Mutations in a nanobody designed against Cucurbita 16 kDa phloem protein 1

Target sequence, 16 kDa phloem protein 1: MGMGMMEVHLISGKGLQAHDPLNKPIDPYAEINFKGQERMSKVAKNAGPNPLWDEKFKFLAEYPGSGGDFHILFKVMDHDAIDGDDYIGDVKIDVKNLLAEGVRKGKSEMPPRMYHVLAHKIHFKGEIEVGVSFKLQGGGGCGGCYPWEN

Starting nanobody sequence: QVQLQESGGGLVQPGGSLRLSCAASGFTFSYSYMYWVRQAPEKGLEWVSTIDETGGNTYYKDSVKGRFTVSRDNAKNTLYLQMNSLKPEDAAQYYCAKGIPISDDDDPSRFRETYRGQGTQVTVSS

Computed backbone of the complex, before any changes:
């Protein structure tokens, strides 16, 4: 049973597609949810389909904790100050193995990679670049832990 | 249903102290950032303070820093604001709010408010 800090690095988007093809530049942002903890990115104003966010978000993470679902949910949105925001799609990232390794070793990392943004689970709407890291609280509760002890 | 109920406001002399409380229900309090905002007559809403899910990180508007202390008791689902050395410019309706923090760019005043309480009045008079 371990608790620590998970850091989500929301780096960029690629080929993001608004639902409505009015051919206007989209203003993408992401809502991020992990175990009920919610965060929002800045709106990448006038960025169009390839925003650069380069933002980091910290979440409390516990493993195995109460168990259950260990996905980070990203909801990618297009901001519209006049007509309300439009949904682009979702990304789900499974971090169960990241957290399990991090509790065991004191820290763990999923290097940045591109993840498919899917509207309604099936419609590809582009990609986002995300990295995730985890650090066990108090230096892993195991001062002097060695990476090879697994 | 989300409910936020503020209490502890009142009349105080300059230099005095008040402790505000906000009782929360209808959501998992310990998973949410919480905020204090205020509104003086003829002014818009003004951010006062932010506290993260555990109370490990707290943030304050510059004009109240060092005088106000935000805290939370997650076992009691209660948010607090201890206000010391009160000044006439602190007089306002104070609200607690549930919100979603925007960005990690070190601006703790940026959030999407999802719920706000009814507020409690703080009056500072000589």
């Amino acid at each position: 049973m371990g608790m620590g800090m998970m850091e989500v690095h929301l780096i960029s988007g690629k080929g993001l597609q608004a639902h409505d093809p009015l051919n206007k530049p989209i203003d993408p942002y992401a809502e991020i949810n992990f175990k009920g903890q919610e965060r929002m990115s800045k709106v990448a104003k006038n960025a169009g389909p390839n925003p650069l966010w380069d933002e980091k978000f910290k979440f409390l993470a516990e493993y195995p904790g109460s168990g259950g679902d260990f996905h980070i949910l990203f909801k990618v949105m297009d901001h519209d100050a006049i007509d309300g925001d439009d949904y682009i799609g979702d990304v789900k990232i499974d971090v169960k193995n990241l957290l399990a390794e991090g509790v065991r070793k004191g820290k763990s990392e999923m290097p940045p990679r591109m993840y498919h943004v899917l509207a309604h689970k099936i419609h590809f709407k582009g990609e986002i670049e995300v990295g995730v890291s985890f650090k066990l609280q108090g230096g892993g509760g195991c001062g002097g832990c060695y990476p090879w002890e697994n | 249903q989300v409910q936020l109920q503020e209490s502890g406001g009142g009349l105080v002399q300059p230099g005095g102290s008040l402790r505000l409380s906000c009782a929360a229900s209808g959501f998992t309090f310990s998973y949410s950032y919480m905020y204090w905002v205020r509104q003086a007559p003829e002014k818009g809403l003004e951010w006062v303070s932010t506290i993260d899910e555990t109370g490990g990180n707290t943030y304050y508007k510059d004009s109240v820093k060092g005088r106000f202390t935000v805290s939370r008791d997650n076992a009691k689902n209660t948010l607090y604001l201890q206000m010391n050395s009160l000044k006439p410019e602190d007089a306002a309706q104070y609200y607690c709010a549930k919100g979603i923090p925007i960005s990690d760019d070190d601006d703790p005043s940026r959030f999407r408010e999802t719920y706000r309480g009814q507020g409690t009045q703080v009056t500072v008079s000589s």

The site centred on the target strand from Gln37 to Met40, its flanking loops and a nearby strand bearing Glu55 and Phe57. The binder's CDR3 lay along the first strand, with CDR1 and CDR2 also touching the target. All complex structures were computed, and each mutation's effect on binding was estimated by scoring the modelled interface rather than by measurement. Numbering was sequential along each chain and followed no antibody scheme. Each mutant was made from and compared with the reference, meaning the best design up to that point.

The CDR3 mutation p.Ile102Thr ranked far worse than the starting design. Isoleucine had rested against target Met40, whereas the mutant could not be placed reliably on the target. Threonine keeps the branched shape but is smaller and more polar, which probably made it a poor partner for methionine.

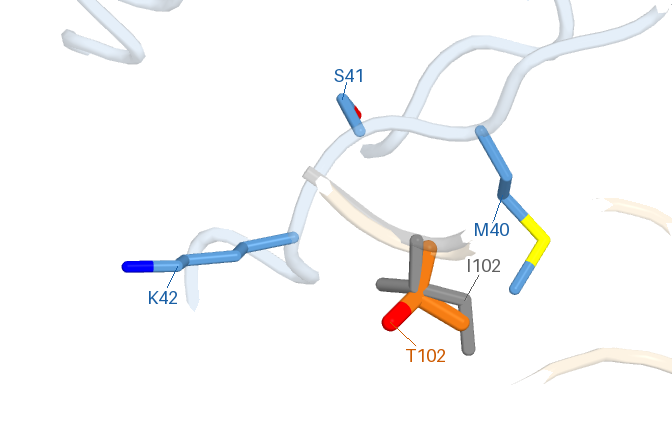
Binder mutation p.Ile102Thr, with the old side chain in gray, the new one in orange and target Met40, Ser41 and Lys42 in blue. Dashes in these pictures mark polar contacts in a single prediction; the description keeps to bonds found in a majority of the models.

At the next position, p.Ser103Glu had a strongly negative predicted effect. Serine had formed a backbone hydrogen bond with target Met40, touched Lys42 and hydrogen-bonded to Glu55. No dependable binding mode emerged with glutamate, perhaps because it brought a longer, negatively charged side chain toward that acidic target residue.

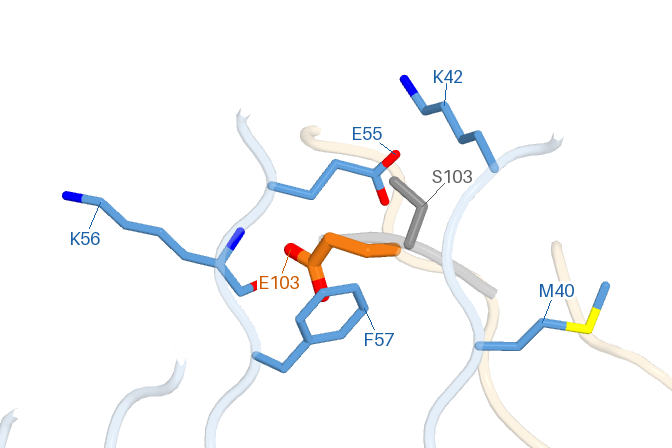
Mutation p.Ser103Glu beside target Met40, Lys42, Glu55 and Phe57.

A mutant combining p.Tyr33Arg in CDR1 with p.Ile100Val and p.Asp104Ser in CDR3 scored below the reference. Binder Tyr33 had leaned on target Arg39, and its replacement put like charges close together. Valine retained the isoleucine's contacts with target Glu38, Arg39 and Met40, while position 104 exchanged packing against target Lys56 for a hydrogen bond to its backbone. Repulsion was a plausible cause, although it was not isolated.

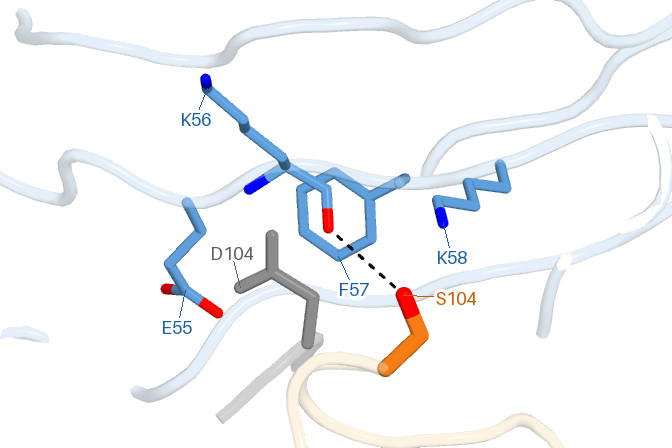
Mutation p.Asp104Ser beside target Glu55 through Lys58.

Predicted binding was much weaker with p.Pro101Trp. This CDR3 proline had lain against target Arg39 and shared a backbone hydrogen bond with Met40. The mutant's placement was uncertain, suggesting that the loop needed proline's compactness or rigidity to align with the strand.

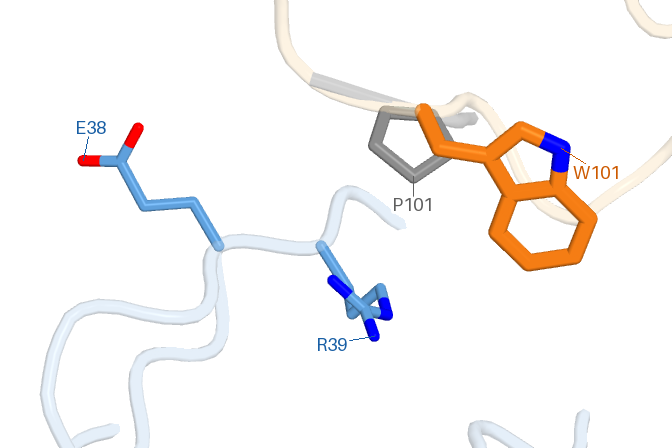
Mutation p.Pro101Trp with target Glu38 and Arg39.

Together, p.Tyr33Asn, p.Glu53Pro and p.Ile102Leu ranked far worse, and no convincing complex was obtained. Target Arg39 was deprived of both the binder's Tyr33 ring and its salt-bridge partner, Glu53 in CDR2, while the side chain against target Met40 changed shape. Any of these could have contributed.

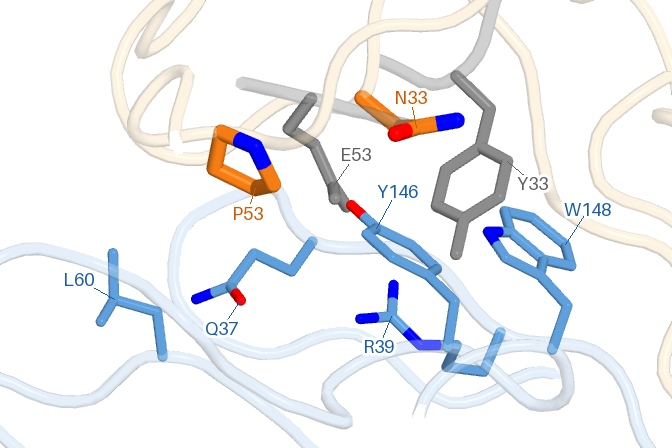
Mutations p.Glu53Pro and p.Tyr33Asn near target Gln37, Arg39 and Leu60.

The CDR3 combination of p.Pro101Val, p.Asp105Gln and p.Arg112Tyr scored far below the reference. Binder Arg112 had formed a salt bridge with target Glu31 and touched Met40, while binder Asp105 had lacked a consistent partner. Loss of the arginine or of the strand-aligned proline might explain why the mutant found no clear position.

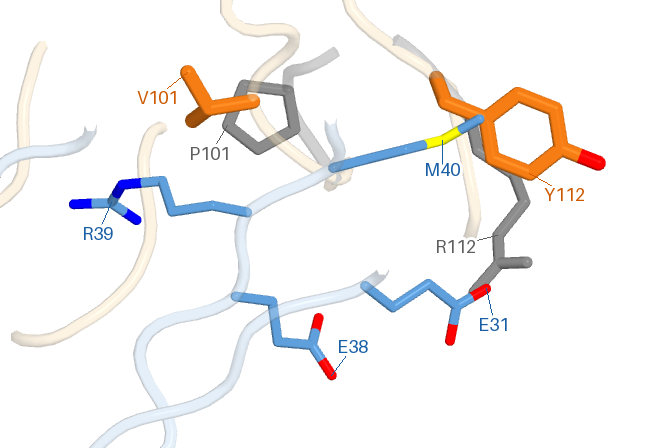
Mutations p.Pro101Val and p.Arg112Tyr with target Glu31, Glu38, Arg39 and Met40.

With p.Ile102Leu, p.Ser103Gln and p.Asp105Ser, the nanobody was predicted to bind much more weakly. Its orientation was too uncertain for new contacts to be read. Reshaping the side chain on target Met40 and lengthening the one facing target Glu55 were both possible causes.

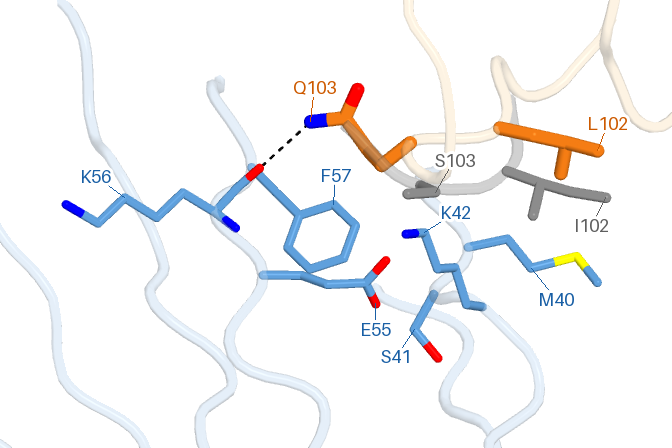
Mutations p.Ser103Gln and p.Ile102Leu near target Met40, Lys42, Glu55 and Phe57.

The mutation p.Asp105Glu left the ranking essentially unchanged and was not retained. Neither acidic side chain engaged the target consistently, so the extra methylene group apparently mattered little in this background.

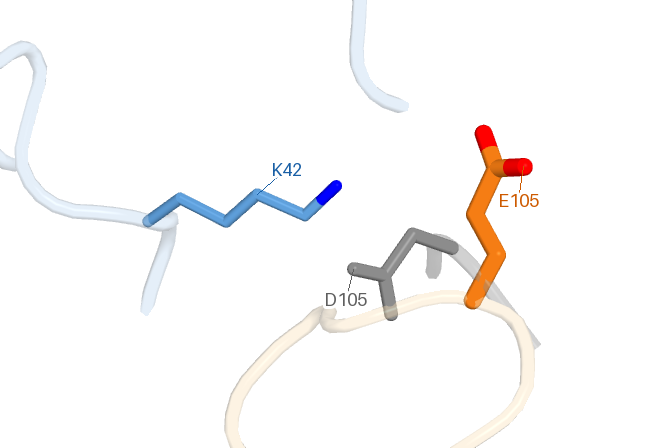
Mutation p.Asp105Glu with target Lys42.

For p.Ile100Lys, the predicted effect was strongly negative. Isoleucine had stretched across target Glu38, Arg39 and Met40, and the lysine mutant gave no trustworthy complex. Although lysine could in principle pair with the glutamate, branched nonpolar packing seemed more valuable, and the neighbouring arginine may have repelled the new charge.

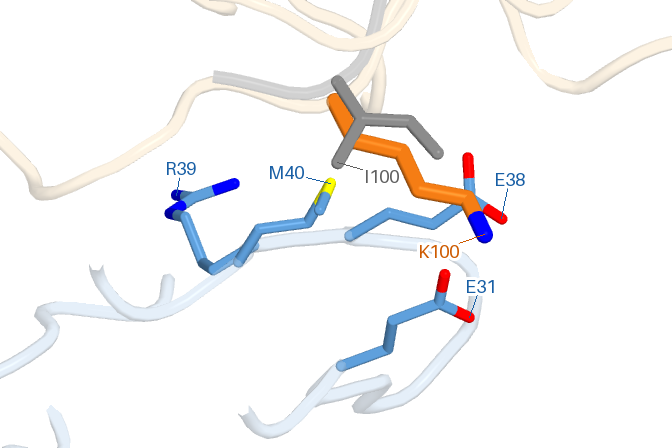
Mutation p.Ile100Lys beside target Glu31, Glu38, Arg39 and Met40.

The p.Ser103Trp mutant ranked worse. Tryptophan kept the backbone bond to target Met40, reached Phe57 and hydrogen-bonded to the Lys56 backbone, but gave up serine's contacts with Lys42 and Glu55. Elsewhere, binder Asp104 gained a salt bridge to target Lys42 and binder Arg112 a hydrogen bond to target Tyr29, while binder Tyr31 lost touch with target Gly36. The gains apparently did not repay the cost of accommodating a large ring.

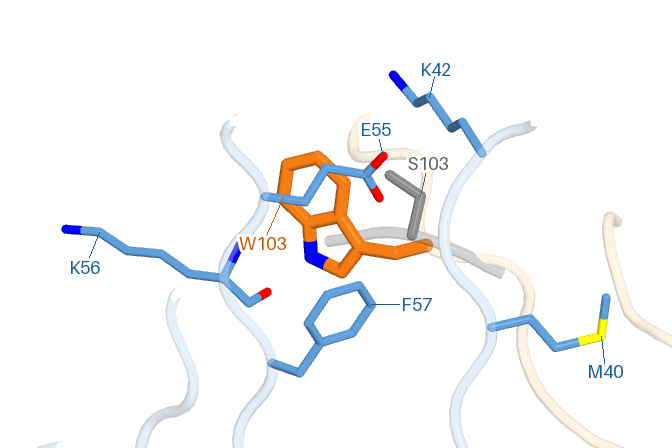
Mutation p.Ser103Trp among target Met40, Lys42, Glu55, Lys56 and Phe57.

In CDR1, p.Tyr31Asn scored above the starting design and became the reference. Tyrosine had touched target Lys35 and Gly36, whereas asparagine touched only Gly36, and binder Arg112 gained a hydrogen bond to target Tyr29. A smaller residue may have let the binder settle more comfortably against this loop, though the contacts did not clearly explain the gain.

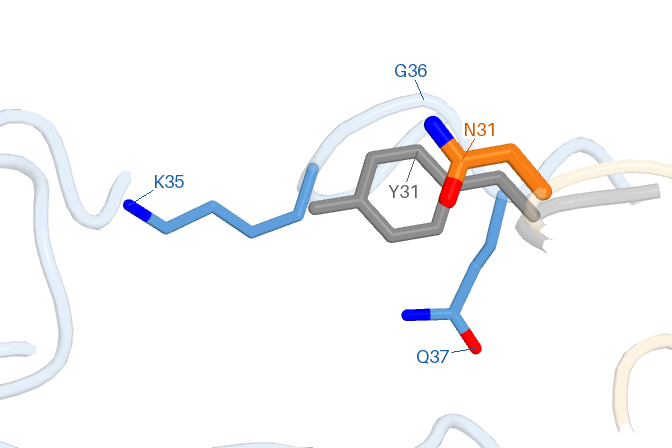
Mutation p.Tyr31Asn next to target Lys35, Gly36 and Gln37.

On that background, p.Ile102Phe made predicted binding much weaker. Isoleucine now contacted target Met40 and Lys42, but phenylalanine kept only Met40. Taken with the threonine result, this suggested that the position needed isoleucine's shape as well as its hydrophobicity.

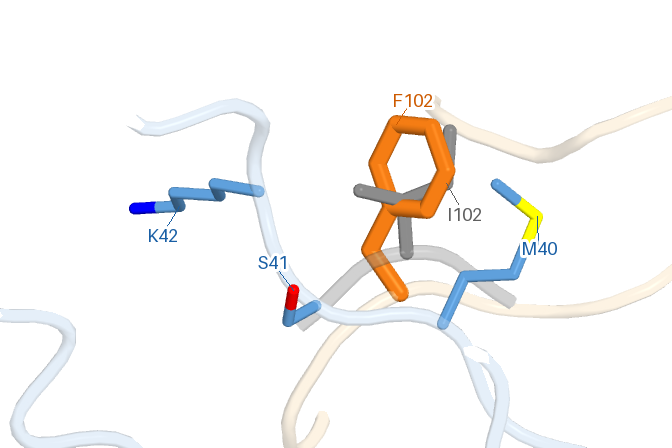
Mutation p.Ile102Phe with target Met40, Ser41 and Lys42.

The mutant carrying p.Asn31Ser, p.Ser103Val and p.Asp104Ile was predicted to bind much more tightly, and all three mutations passed into the reference. Binder Ser31 still touched target Gly36. Valine preserved the backbone bond to target Met40 and nestled against Ser41, Glu55 and Phe57, replacing serine's contacts with Lys42 and its hydrogen bond to Glu55. Binder Asp104 had been paired with target Arg39 in the preceding reference, whereas isoleucine had no regular partner. Binder Lys98 regained a salt bridge to target Glu38 seen in the starting design, and binder Arg112 lost its bond to target Tyr29. Compact nonpolar packing by valine was a reasonable explanation, but no mutant separated the three contributions.

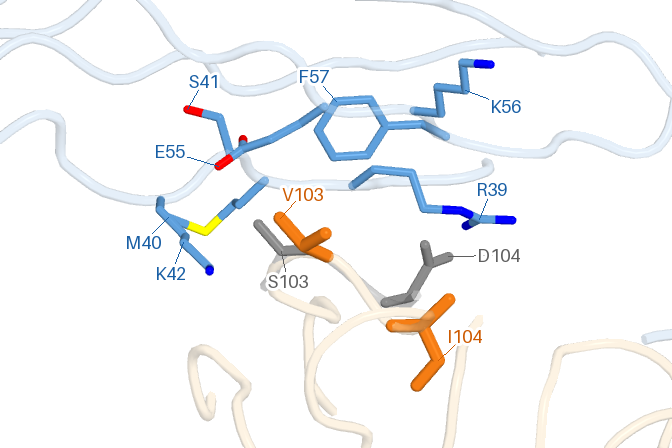
Mutations p.Ser103Val and p.Asp104Ile near target Arg39, Met40, Ser41, Glu55 and Phe57.

Introducing p.Ser31Tyr, p.Thr54Glu and p.Ile100Leu had a large negative predicted effect and left the binding mode unresolved. The mutations restored bulk beside target Gly36, charged a CDR2 position that had only grazed target Tyr146, and moved the branch point of the side chain spanning target Glu38 to Met40. Tyrosine had already ranked below asparagine at position 31, but its share of this loss was unknown.

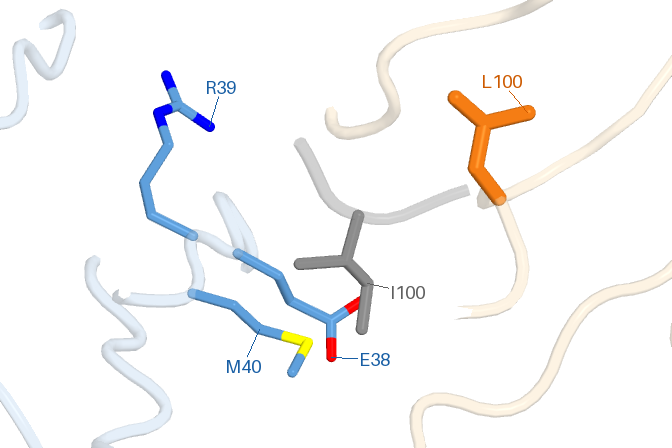
Mutation p.Ile100Leu, superposed on the earlier design's pose, with target Glu38, Arg39 and Met40.

The CDR2 mutation p.Tyr59Trp scored about level with the reference and was not kept. Neither ring made persistent contact with the target, consistent with a position outside the working interface.

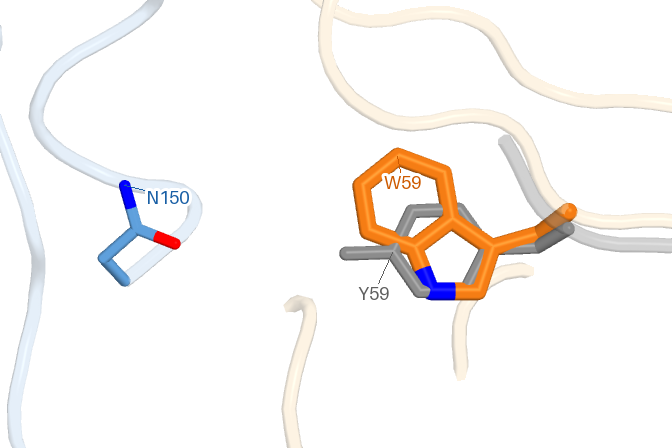
Mutation p.Tyr59Trp with target Asn150.

Predicted binding became far weaker with p.Glu53His, p.Val103His and p.Asp105Glu. In the reference, binder Glu53 had touched target Gln37 and paired with Arg39, and binder Asp105 had acquired a salt bridge to target Lys58. The mutant could not be positioned with confidence. Loss of the acid at 53 or crowding at 103 seemed likely causes, although the once neutral change at 105 might now have mattered too.

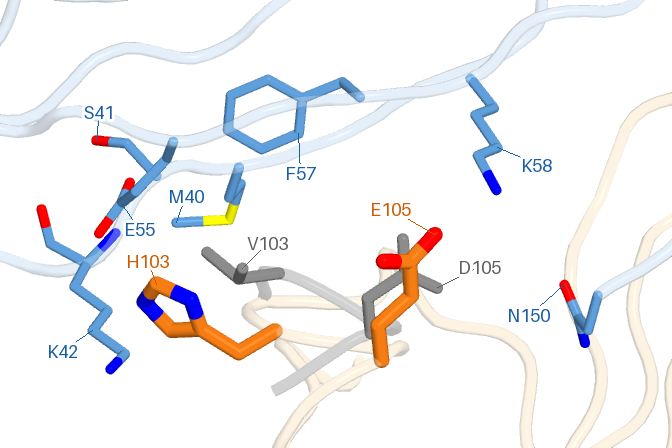
Mutations p.Val103His and p.Asp105Glu, overlaid on the earlier design's pose, with target Met40, Glu55, Phe57 and Lys58.

The set of p.Asp105Gly, p.Asp106Asn and p.Arg112Lys ranked far worse. The binder's aspartates had formed salt bridges with target Lys58 and Lys42, respectively, and its arginine had rested on target Met40. No well-defined complex remained, possibly because CDR3 lost charge complementarity, though added flexibility from glycine or altered packing could also have contributed.

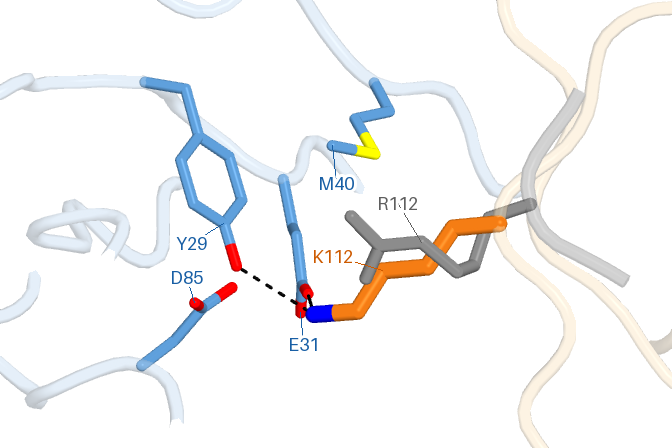
Mutation p.Arg112Lys near target Tyr29, Glu31, Met40 and Asp85.

The predicted effect of p.Asp52Trp, p.Thr54Tyr and p.Arg110Ser was roughly neutral, and the reference was unchanged. In CDR2, tryptophan reached target Met5 and Trp148 where aspartate had made no lasting contact, and tyrosine met target Leu60. Serine removed a positive CDR3 charge near target Lys42. Binder Val103 and Arg112 gained contacts with target Lys42 and Tyr29, respectively, but binder Lys98 lost its salt bridge to target Glu38. Gains and losses may have cancelled.

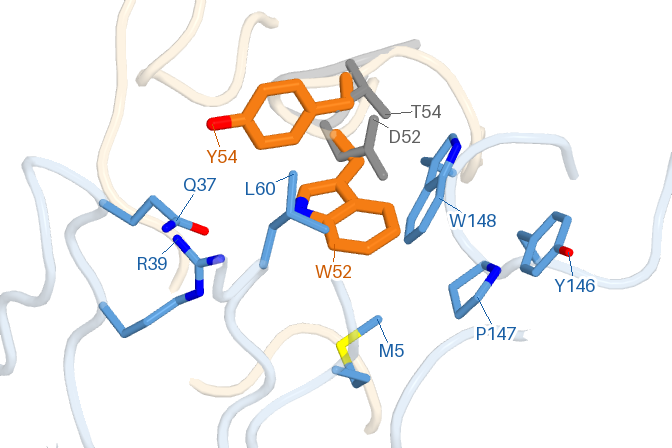
Mutations p.Thr54Tyr and p.Asp52Trp with target Met5, Leu60, Tyr146 and Trp148.

The best design overall carried p.Tyr31Ser, p.Ser103Val and p.Asp104Ile relative to the start. It ranked far better than the starting nanobody, and its interface was predicted with confidence.

Final nanobody sequence: QVQLQESGGGLVQPGGSLRLSCAASGFTFSSSYMYWVRQAPEKGLEWVSTIDETGGNTYYKDSVKGRFTVSRDNAKNTLYLQMNSLKPEDAAQYYCAKGIPIVIDDDPSRFRETYRGQGTQVTVSS

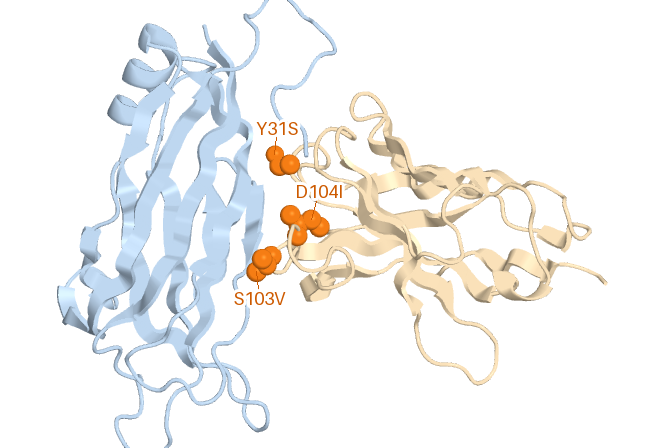
The final complex, with the target in pale blue, the binder in pale orange and side chains that differ from the start as orange spheres.

Overall, the predictions favored a CDR3 that paired with the backbone of target Met40 through binder positions 101 and 103 and presented closely fitting nonpolar side chains: isoleucine at 100 and 102, proline at 101 and a compact residue at 103, valine in the best design. A small residue was preferred at binder position 31, beside target Gly36. Around this core, binder Tyr33 and Glu53 met target Arg39, and binder Arg112 covered target Met40. Binder Lys98, Asp105 and Asp106 complemented target Glu38, Lys58 and Lys42, respectively, although the value of each salt bridge was not isolated.

The predictions disfavored lysine at binder position 100, threonine at 102, glutamate at 103 and large aromatic rings anywhere from 101 to 103, as well as combinations that removed the acidic partners of the target's basic residues. Larger aromatic side chains in CDR2 brought no net predicted benefit in the mutants examined.